User: The target is a tRNA-binding domain-containing protein from Actinomycetota: MEPAQAIQELDLVIGRVTSVAVHPGARGPSALLSLDLGGRGSREAPLPIAPDEAEKLVGSQVVCALGKEDAVVLAVHPHDAGLVLIRPDQEVEDGSPIA

The starting design is an 86-residue minibinder: SNLPPNWVIIEKINEDGEPKTIRMRASKLKEMLEEKMREGKVEVKIVGDEPDGQNVALIIRLPLRDEDTGEEEEFDFVITYIVYKN

The predicted pose of the binder on its target:
Amino acid sequence: MEPAQAIQELDLVIGRVTSVAVHPGARGPSALLSLDLGGRGSREAPLPIAPDEAEKLVGSQVVCALGKEDAVVLAVHPHDAGLVLIRPDQEVEDGSPIA
Amino acid sequence: SNLPPNWVIIEKINEDGEPKTIRMRASKLKEMLEEKMREGKVEVKIVGDEPDGQNVALIIRLPLRDEDTGEEEEFDFVITYIVYKN
Repeated sequence: MEPAQAIQELDLVIGRVTSVAVHPGARGPSALLSLDLGGRGSREAPLPIAPDEAEKLVGSQVVCALGKEDAVVLAVHPHDAGLVLIRPDQEVEDGSPIA
Repeated sequence: SNLPPNWVIIEKINEDGEPKTIRMRASKLKEMLEEKMREGKVEVKIVGDEPDGQNVALIIRLPLRDEDTGEEEEFDFVITYIVYKN
């Protein structure tokens, strides 16, 4: 099974950013987010933005896709704008699934 | 108690400095993303090197319609993960 086909169904959940670290070794700006997923535990996820910009996310909720053992943050790259995140319109319980 | 979100938002600043918020149903976003992935309509880029792997981005282009105005805009949805060597 190829990696792209392994994620044909997305396990999307709401995670809360609790802290940010510098993501070492990246060619461009990169941050490593700590995510609280409530009853689903916590995960770390990379985000290709500067750590100073990522610090603004601490405390906010974002949409995450979960793999077997990892997580990624779902982001959007609008035309002529920087990377932005997708957020719930109202605060929900950490780890809430998108059905 | 554990209520899933009904709506998600995308907030951006347009080229002319005007803020824009696109609001959509969370389940619709998931459905559209999953459809693109099932069809193989994703772009894969290596976006960085890590000491123990590579940072890889999956890019899924979706047209999103603002339900209040009817305006449609294309967005690149990005999922970034690390492909580890081990």

Where does it sit?

Expert: Binder strand 1 pairs with the target backbone at R87 and D89, and strand 5 at A75 and H77. The binder's helix covers a hydrophobic patch that includes target L10, L12, I86 and I98. All structures and outcomes here are computed predictions, not measurements.

User: What happens with F75L and F77V as the first step?

Expert: In strand 5, F75 touches target V76 and P78, while F77 lies against target L74, V76 and I86. Predicted affinity is much higher, and this becomes the parent sequence. L75 keeps target V76, and V77 only grazes its neighbors. Less bulk may let the strand settle closer, though the two mutations are not separated.

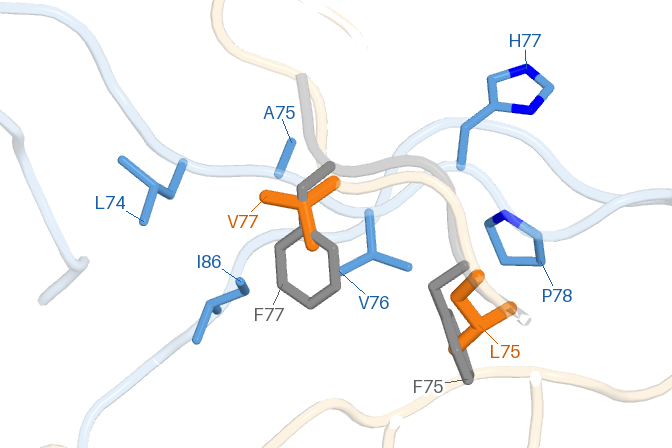
F75L and F77V near target L74 to P78 and I86, with old side chains gray, new ones orange and target residues blue. In every panel, a dashed line is a polar contact in that particular model; some don't hold up in repeat predictions, and the text doesn't count them.

User: What about I9R?

Expert: I9 touches target R87 and D89 and forms a backbone hydrogen bond with R87. Predicted affinity is about the same, so the parent sequence stays. Arginine keeps that bond and the D89 contact, but forms no salt bridge.

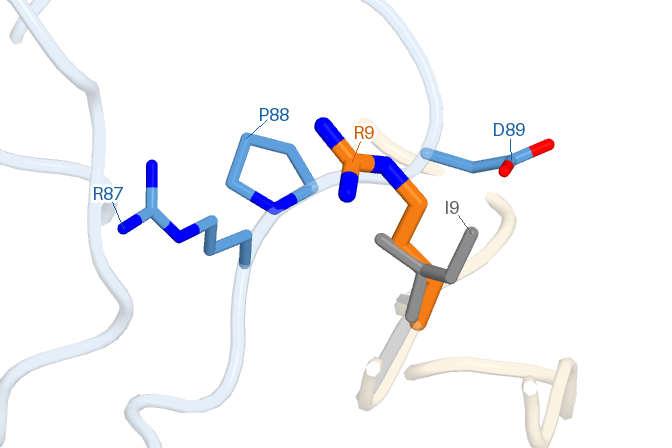
I9R beside target R87, P88 and D89.

User: And V8L, next door?

Expert: V8 rests on target I86 and R87. The prediction hardly moves, and V8 stays. Leucine reaches target V63, I86 and I98 but gives up R87, possibly an even trade.

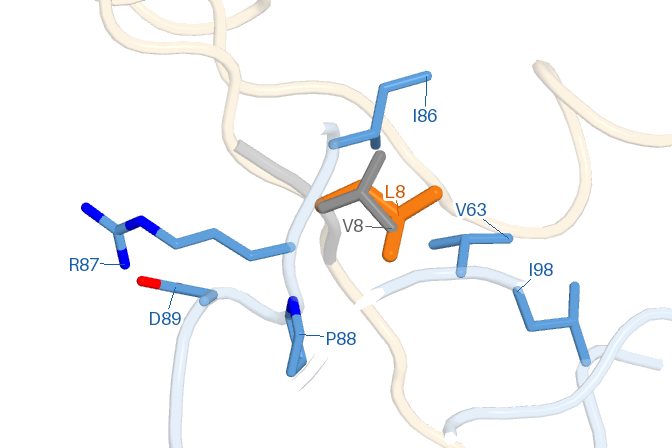
V8L among target V63, I86, R87 and I98.

User: What do K30I and E34H do in the helix?

Expert: K30 hydrogen-bonds to the target backbone at L10 and I98, and E34 does so at L10. The variant is predicted to bind much more weakly and is dropped. I30 still touches target L12 and I98, and H34 bonds to the backbone of target I7. Losing the original polar anchors probably hurts, though neither mutation can be blamed alone.

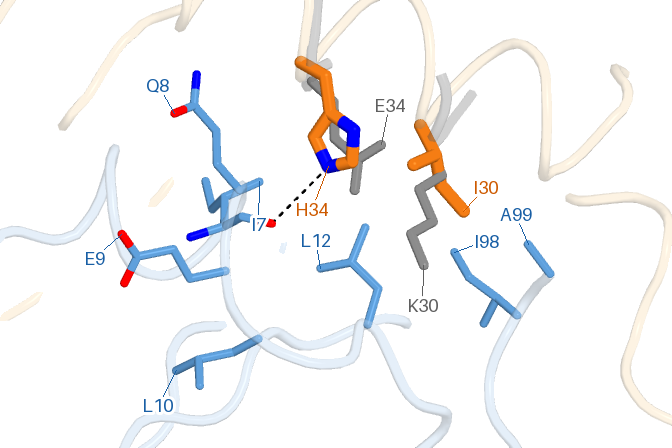
K30I and E34H near target I7 to L10, L12 and I98.

User: How does the charge reversal E15K fare?

Expert: Loop residue E15 makes a backbone hydrogen bond to target D80, despite their like charges. Predicted affinity is essentially unchanged, so E15 remains. Lysine touches D80 without that bond, which may cancel any relief from repulsion.

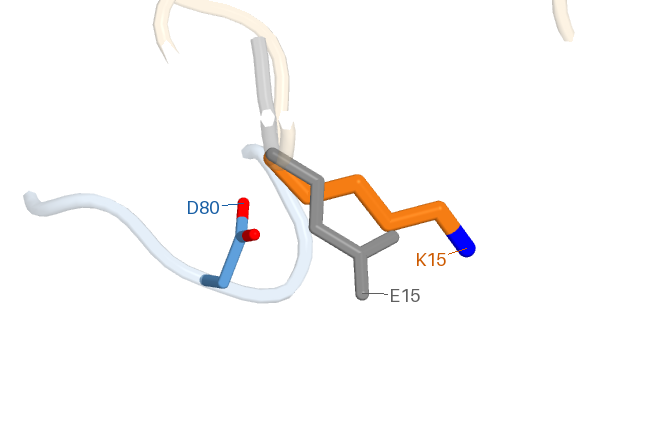
E15K beside target D80.

User: What about I79M?

Expert: I79, in strand 5, contacts target V72 and L74. Predicted affinity is higher, and M79 joins the parent sequence. Methionine keeps both contacts and adds target I7 and L10, so its longer, flexible chain seems to fill this hydrophobic patch better.

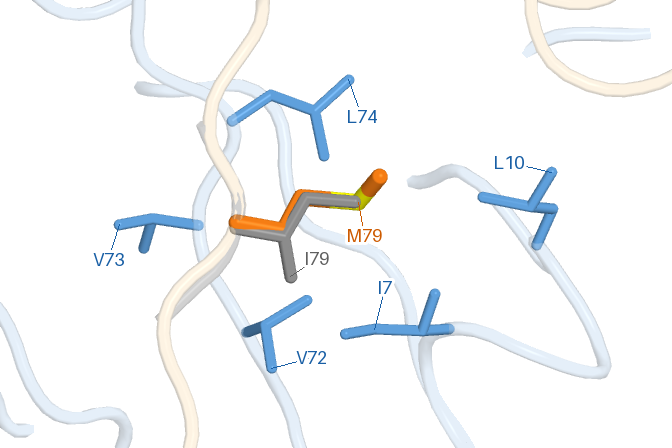
I79M among target I7, L10, V72 and L74.

User: And R23L with V78A?

Expert: R23, in strand 2, forms a salt bridge with target D89. V78 pairs with the backbone of target A75 and touches target L83. The pair lowers predicted affinity and is not kept. Backbone pairing survives, but the salt bridge and L83 contact disappear, and either loss could be responsible.

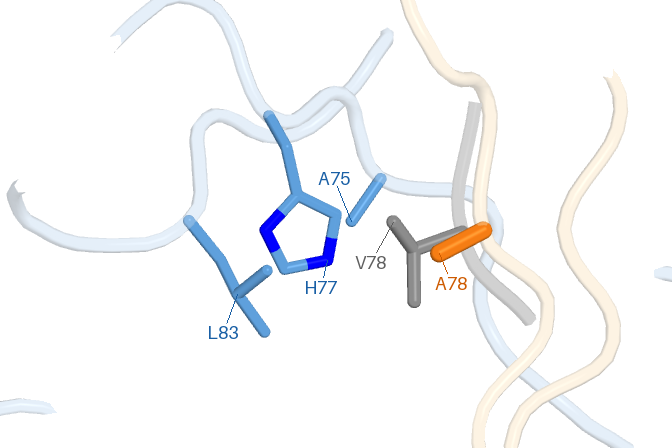
V78A near target A75, H77 and L83.

User: What does E50Y do?

Expert: E50, in strand 3, touches target H23 and A26 and hydrogen-bonds to target S30. Predicted binding is comparable, so E50 stays. Tyrosine still meets H23 and A26, suggesting that the lost hydrogen bond is dispensable.

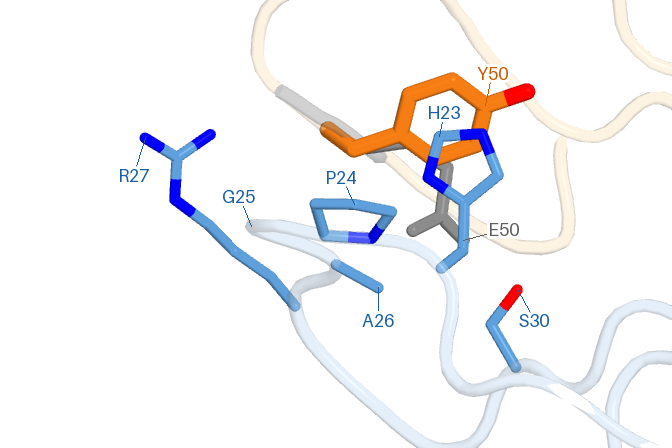
E50Y beside target H23 to R27 and S30.

User: How about N6I and N55L?

Expert: Loop residue N6 has no stable partner, and N55 in strand 4 only brushes target S30 and P46. This design is predicted to bind more tightly, and both mutations carry forward. I6 takes over target I14 from binder P5, while L55 meets target P46 and P48. Both put nonpolar side chains on nonpolar surface, so either may supply the gain.

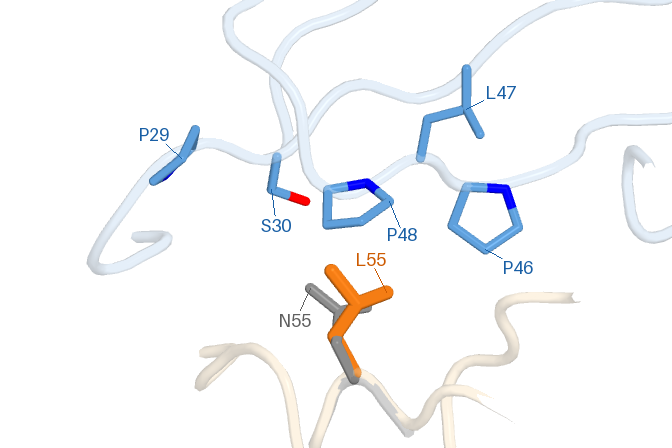
N55L near target S30, P46 and P48.

User: What happens with V77W?

Expert: V77 lightly contacts target L74, A75, V76 and I86. Predicted affinity is far lower, so valine stays. Tryptophan presses on V76 and I86, and binder L29 loses its own I86 contact. Together with the first step, this suggests that a large ring crowds the interface here.

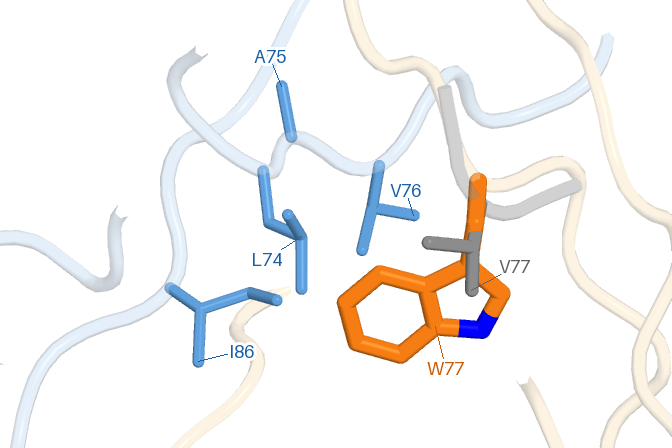
V77W among target L74, A75, V76 and I86.

User: And L3I with E34K?

Expert: Loop residue L3 touches target P97, while E34 touches target E9 and bonds to the L10 backbone. There is little change in predicted affinity, and neither is kept. I3 has no lasting contact, and K34 touches target L10 without the bond. E34 thus looks replaceable, which hints that K30I, or histidine specifically at 34, caused the earlier helix penalty.

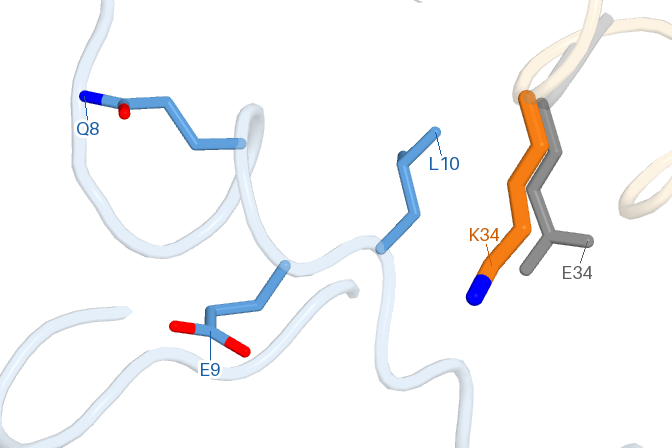
E34K beside target Q8, E9 and L10.

User: What about R23K and D76A?

Expert: R23 has its salt bridge to target D89, and D76 pairs with the backbone of target H77. Predicted affinity holds level, leaving the parent sequence as it is. Both interactions persist, presumably because lysine keeps the positive charge and backbone pairing does not need aspartate.

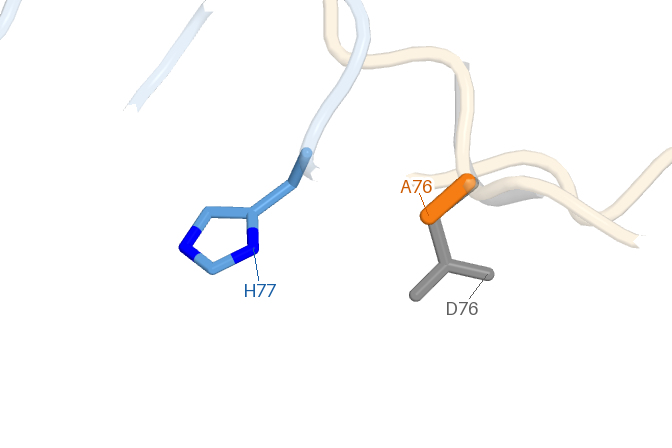
D76A beside target H77.

User: How do G53F and D76P fare?

Expert: G53, in strand 4, makes no consistent contact, and D76 has its backbone bond to target H77. Predicted affinity is higher, and both enter the parent sequence. F53 lies against target H23, A26 and S30, while binder E50 shifts to bond with the target R27 backbone. P76 keeps its bond, since a proline carbonyl can still accept one, and also leans on H77. Added contact at either site could explain the gain.

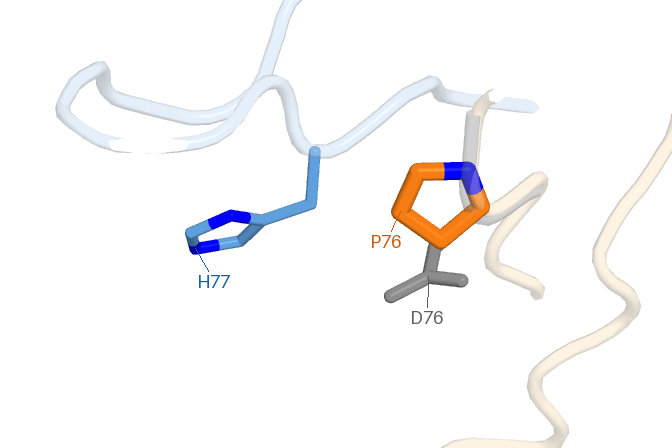
D76P beside target H77.

User: What do P76F and T80W do?

Expert: P76 sits against target H77, and T80, further along strand 5, against target P48. The result is predicted to bind more weakly and is set aside. F76 keeps the backbone bond but moves its side-chain contact to target H79, while W80 adds target L47, A75 and L83. These contacts may not repay the loss of proline's fit or the cost of accommodating large rings.

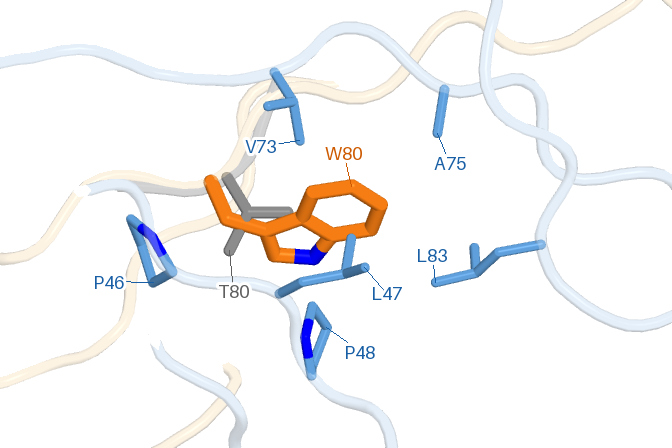
T80W among target L47, P48, A75 and L83.

User: And T80W paired with L75F?

Expert: L75 touches target V76 and P78, and T80 again starts on target P48. Predicted affinity is similar to that of the parent sequence, which stays. F75 retains V76, and W80 spreads to target L47, A75, H77 and L83. Unless their effects cancel, both are tolerated, pointing to P76F for the previous loss and F77V for the first step's gain.

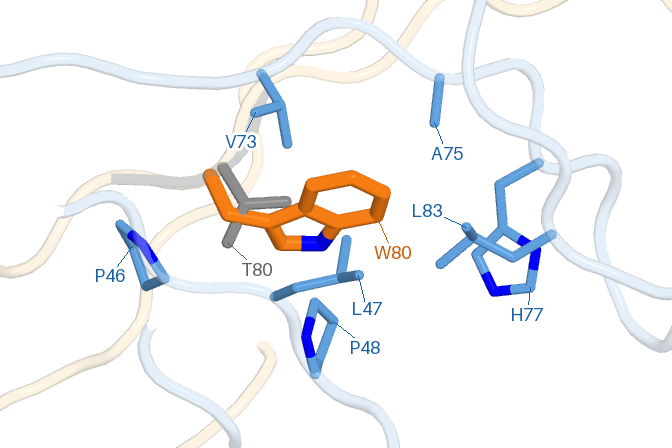
T80W among target L47, P48, A75, H77 and L83.

User: What about W7F and E11D in strand 1?

Expert: W7 lies against target D89 and pairs with its backbone, while E11 skims target V84. Predicted binding barely changes, and neither mutation is adopted. F7 preserves the D89 interactions, and D11 gains a salt bridge to target R87, perhaps offset by the cost of shedding water.

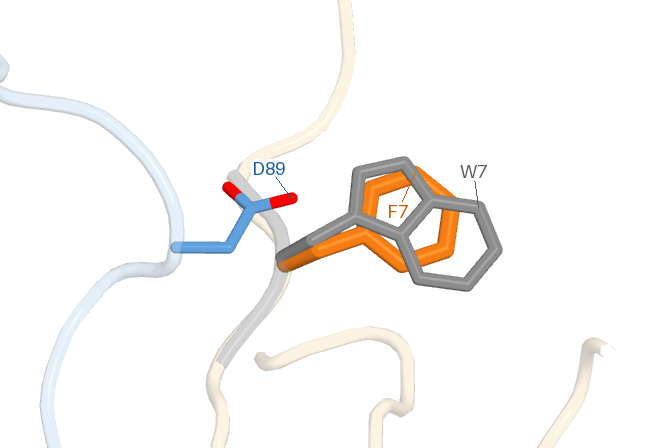
W7F beside target D89.

User: How about I9M and M37R?

Expert: I9 pairs with target R87 and touches D89, and helix residue M37 touches target L10. Predicted affinity is again about equal, so the parent sequence stands. The new residues keep these contacts, arginine probably using the nonpolar stretch of its side chain.

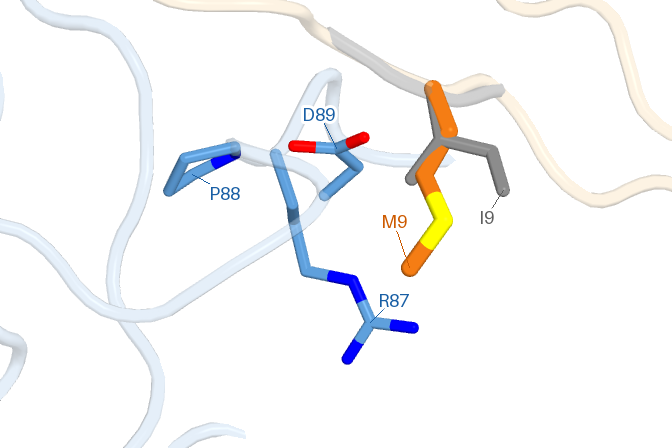
I9M beside target R87, P88 and D89.

User: What happens with I10L and F53L?

Expert: I10 contacts target V76 and I86, and F53 covers target H23, A26 and S30. Predicted affinity is lower, and the pair is rejected. Binder L10 keeps both partners, but L53 scarcely reaches H23, and binder Y84 loses its hydrogen bond to that histidine. The missing ring is the likelier cause, though it is not tested alone.

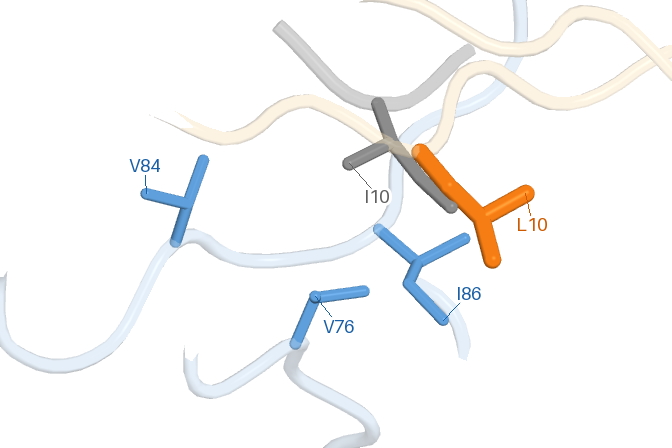
I10L among target V76, V84 and I86.

User: And K12Y with V44P?

Expert: K12 in strand 1 touches target P78, and V44 in strand 3 touches target M1. The variant is predicted to bind about as tightly and is not carried forward. Y12 keeps P78, while P44 loses M1, a contact that apparently contributes little.

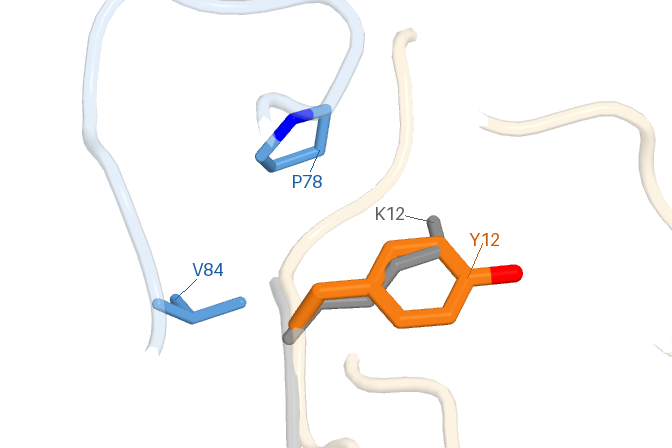
K12Y near target P78 and V84.

User: Which design is best overall, and what does this target want?

Expert: The best carries N6I, G53F, N55L, F75L, D76P, F77V and I79M, with much higher predicted affinity than the start and a confidently modelled interface. Its sequence is: SNLPPIWVIIEKINEDGEPKTIRMRASKLKEMLEEKMREGKVEVKIVGDEPDFQLVALIIRLPLRDEDTGEEEELPVVMTYIVYKN

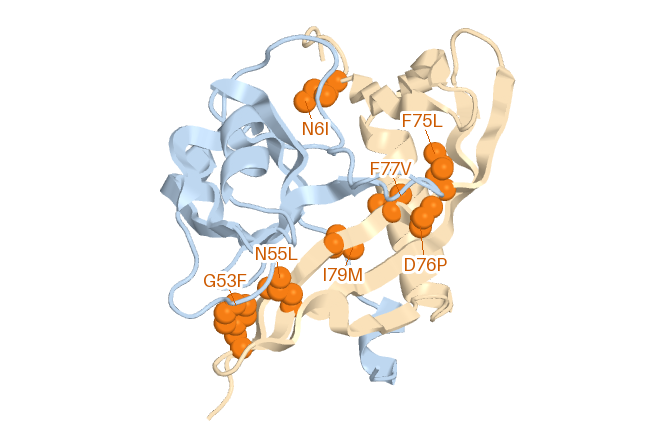
The final complex, with the target pale blue, the binder pale orange and side chains that differ from the start as orange spheres.

The predictions favor backbone pairing along two strands: binder positions 7 and 9 with target D89 and R87, and positions 76 and 78 with target H77 and A75. Side chains at 7 and 9 have some freedom.

Around that frame, they favor hydrophobic binder residues sized to their sites: a small valine at 77 and a longer methionine at 79, facing target V72 and L74. I6 with L55, and F53 with P76, are also favored, though only as pairs. It looks safest to keep K30 for its bonds to the target backbone, a positive charge at 23 for target D89, and V78 against target L83.

The predictions argue against a large aromatic at binder position 77 and, less certainly, phenylalanine at 76 or leucine at 53. Extra contacts alone, as with W80 or D11, do not guarantee higher predicted affinity.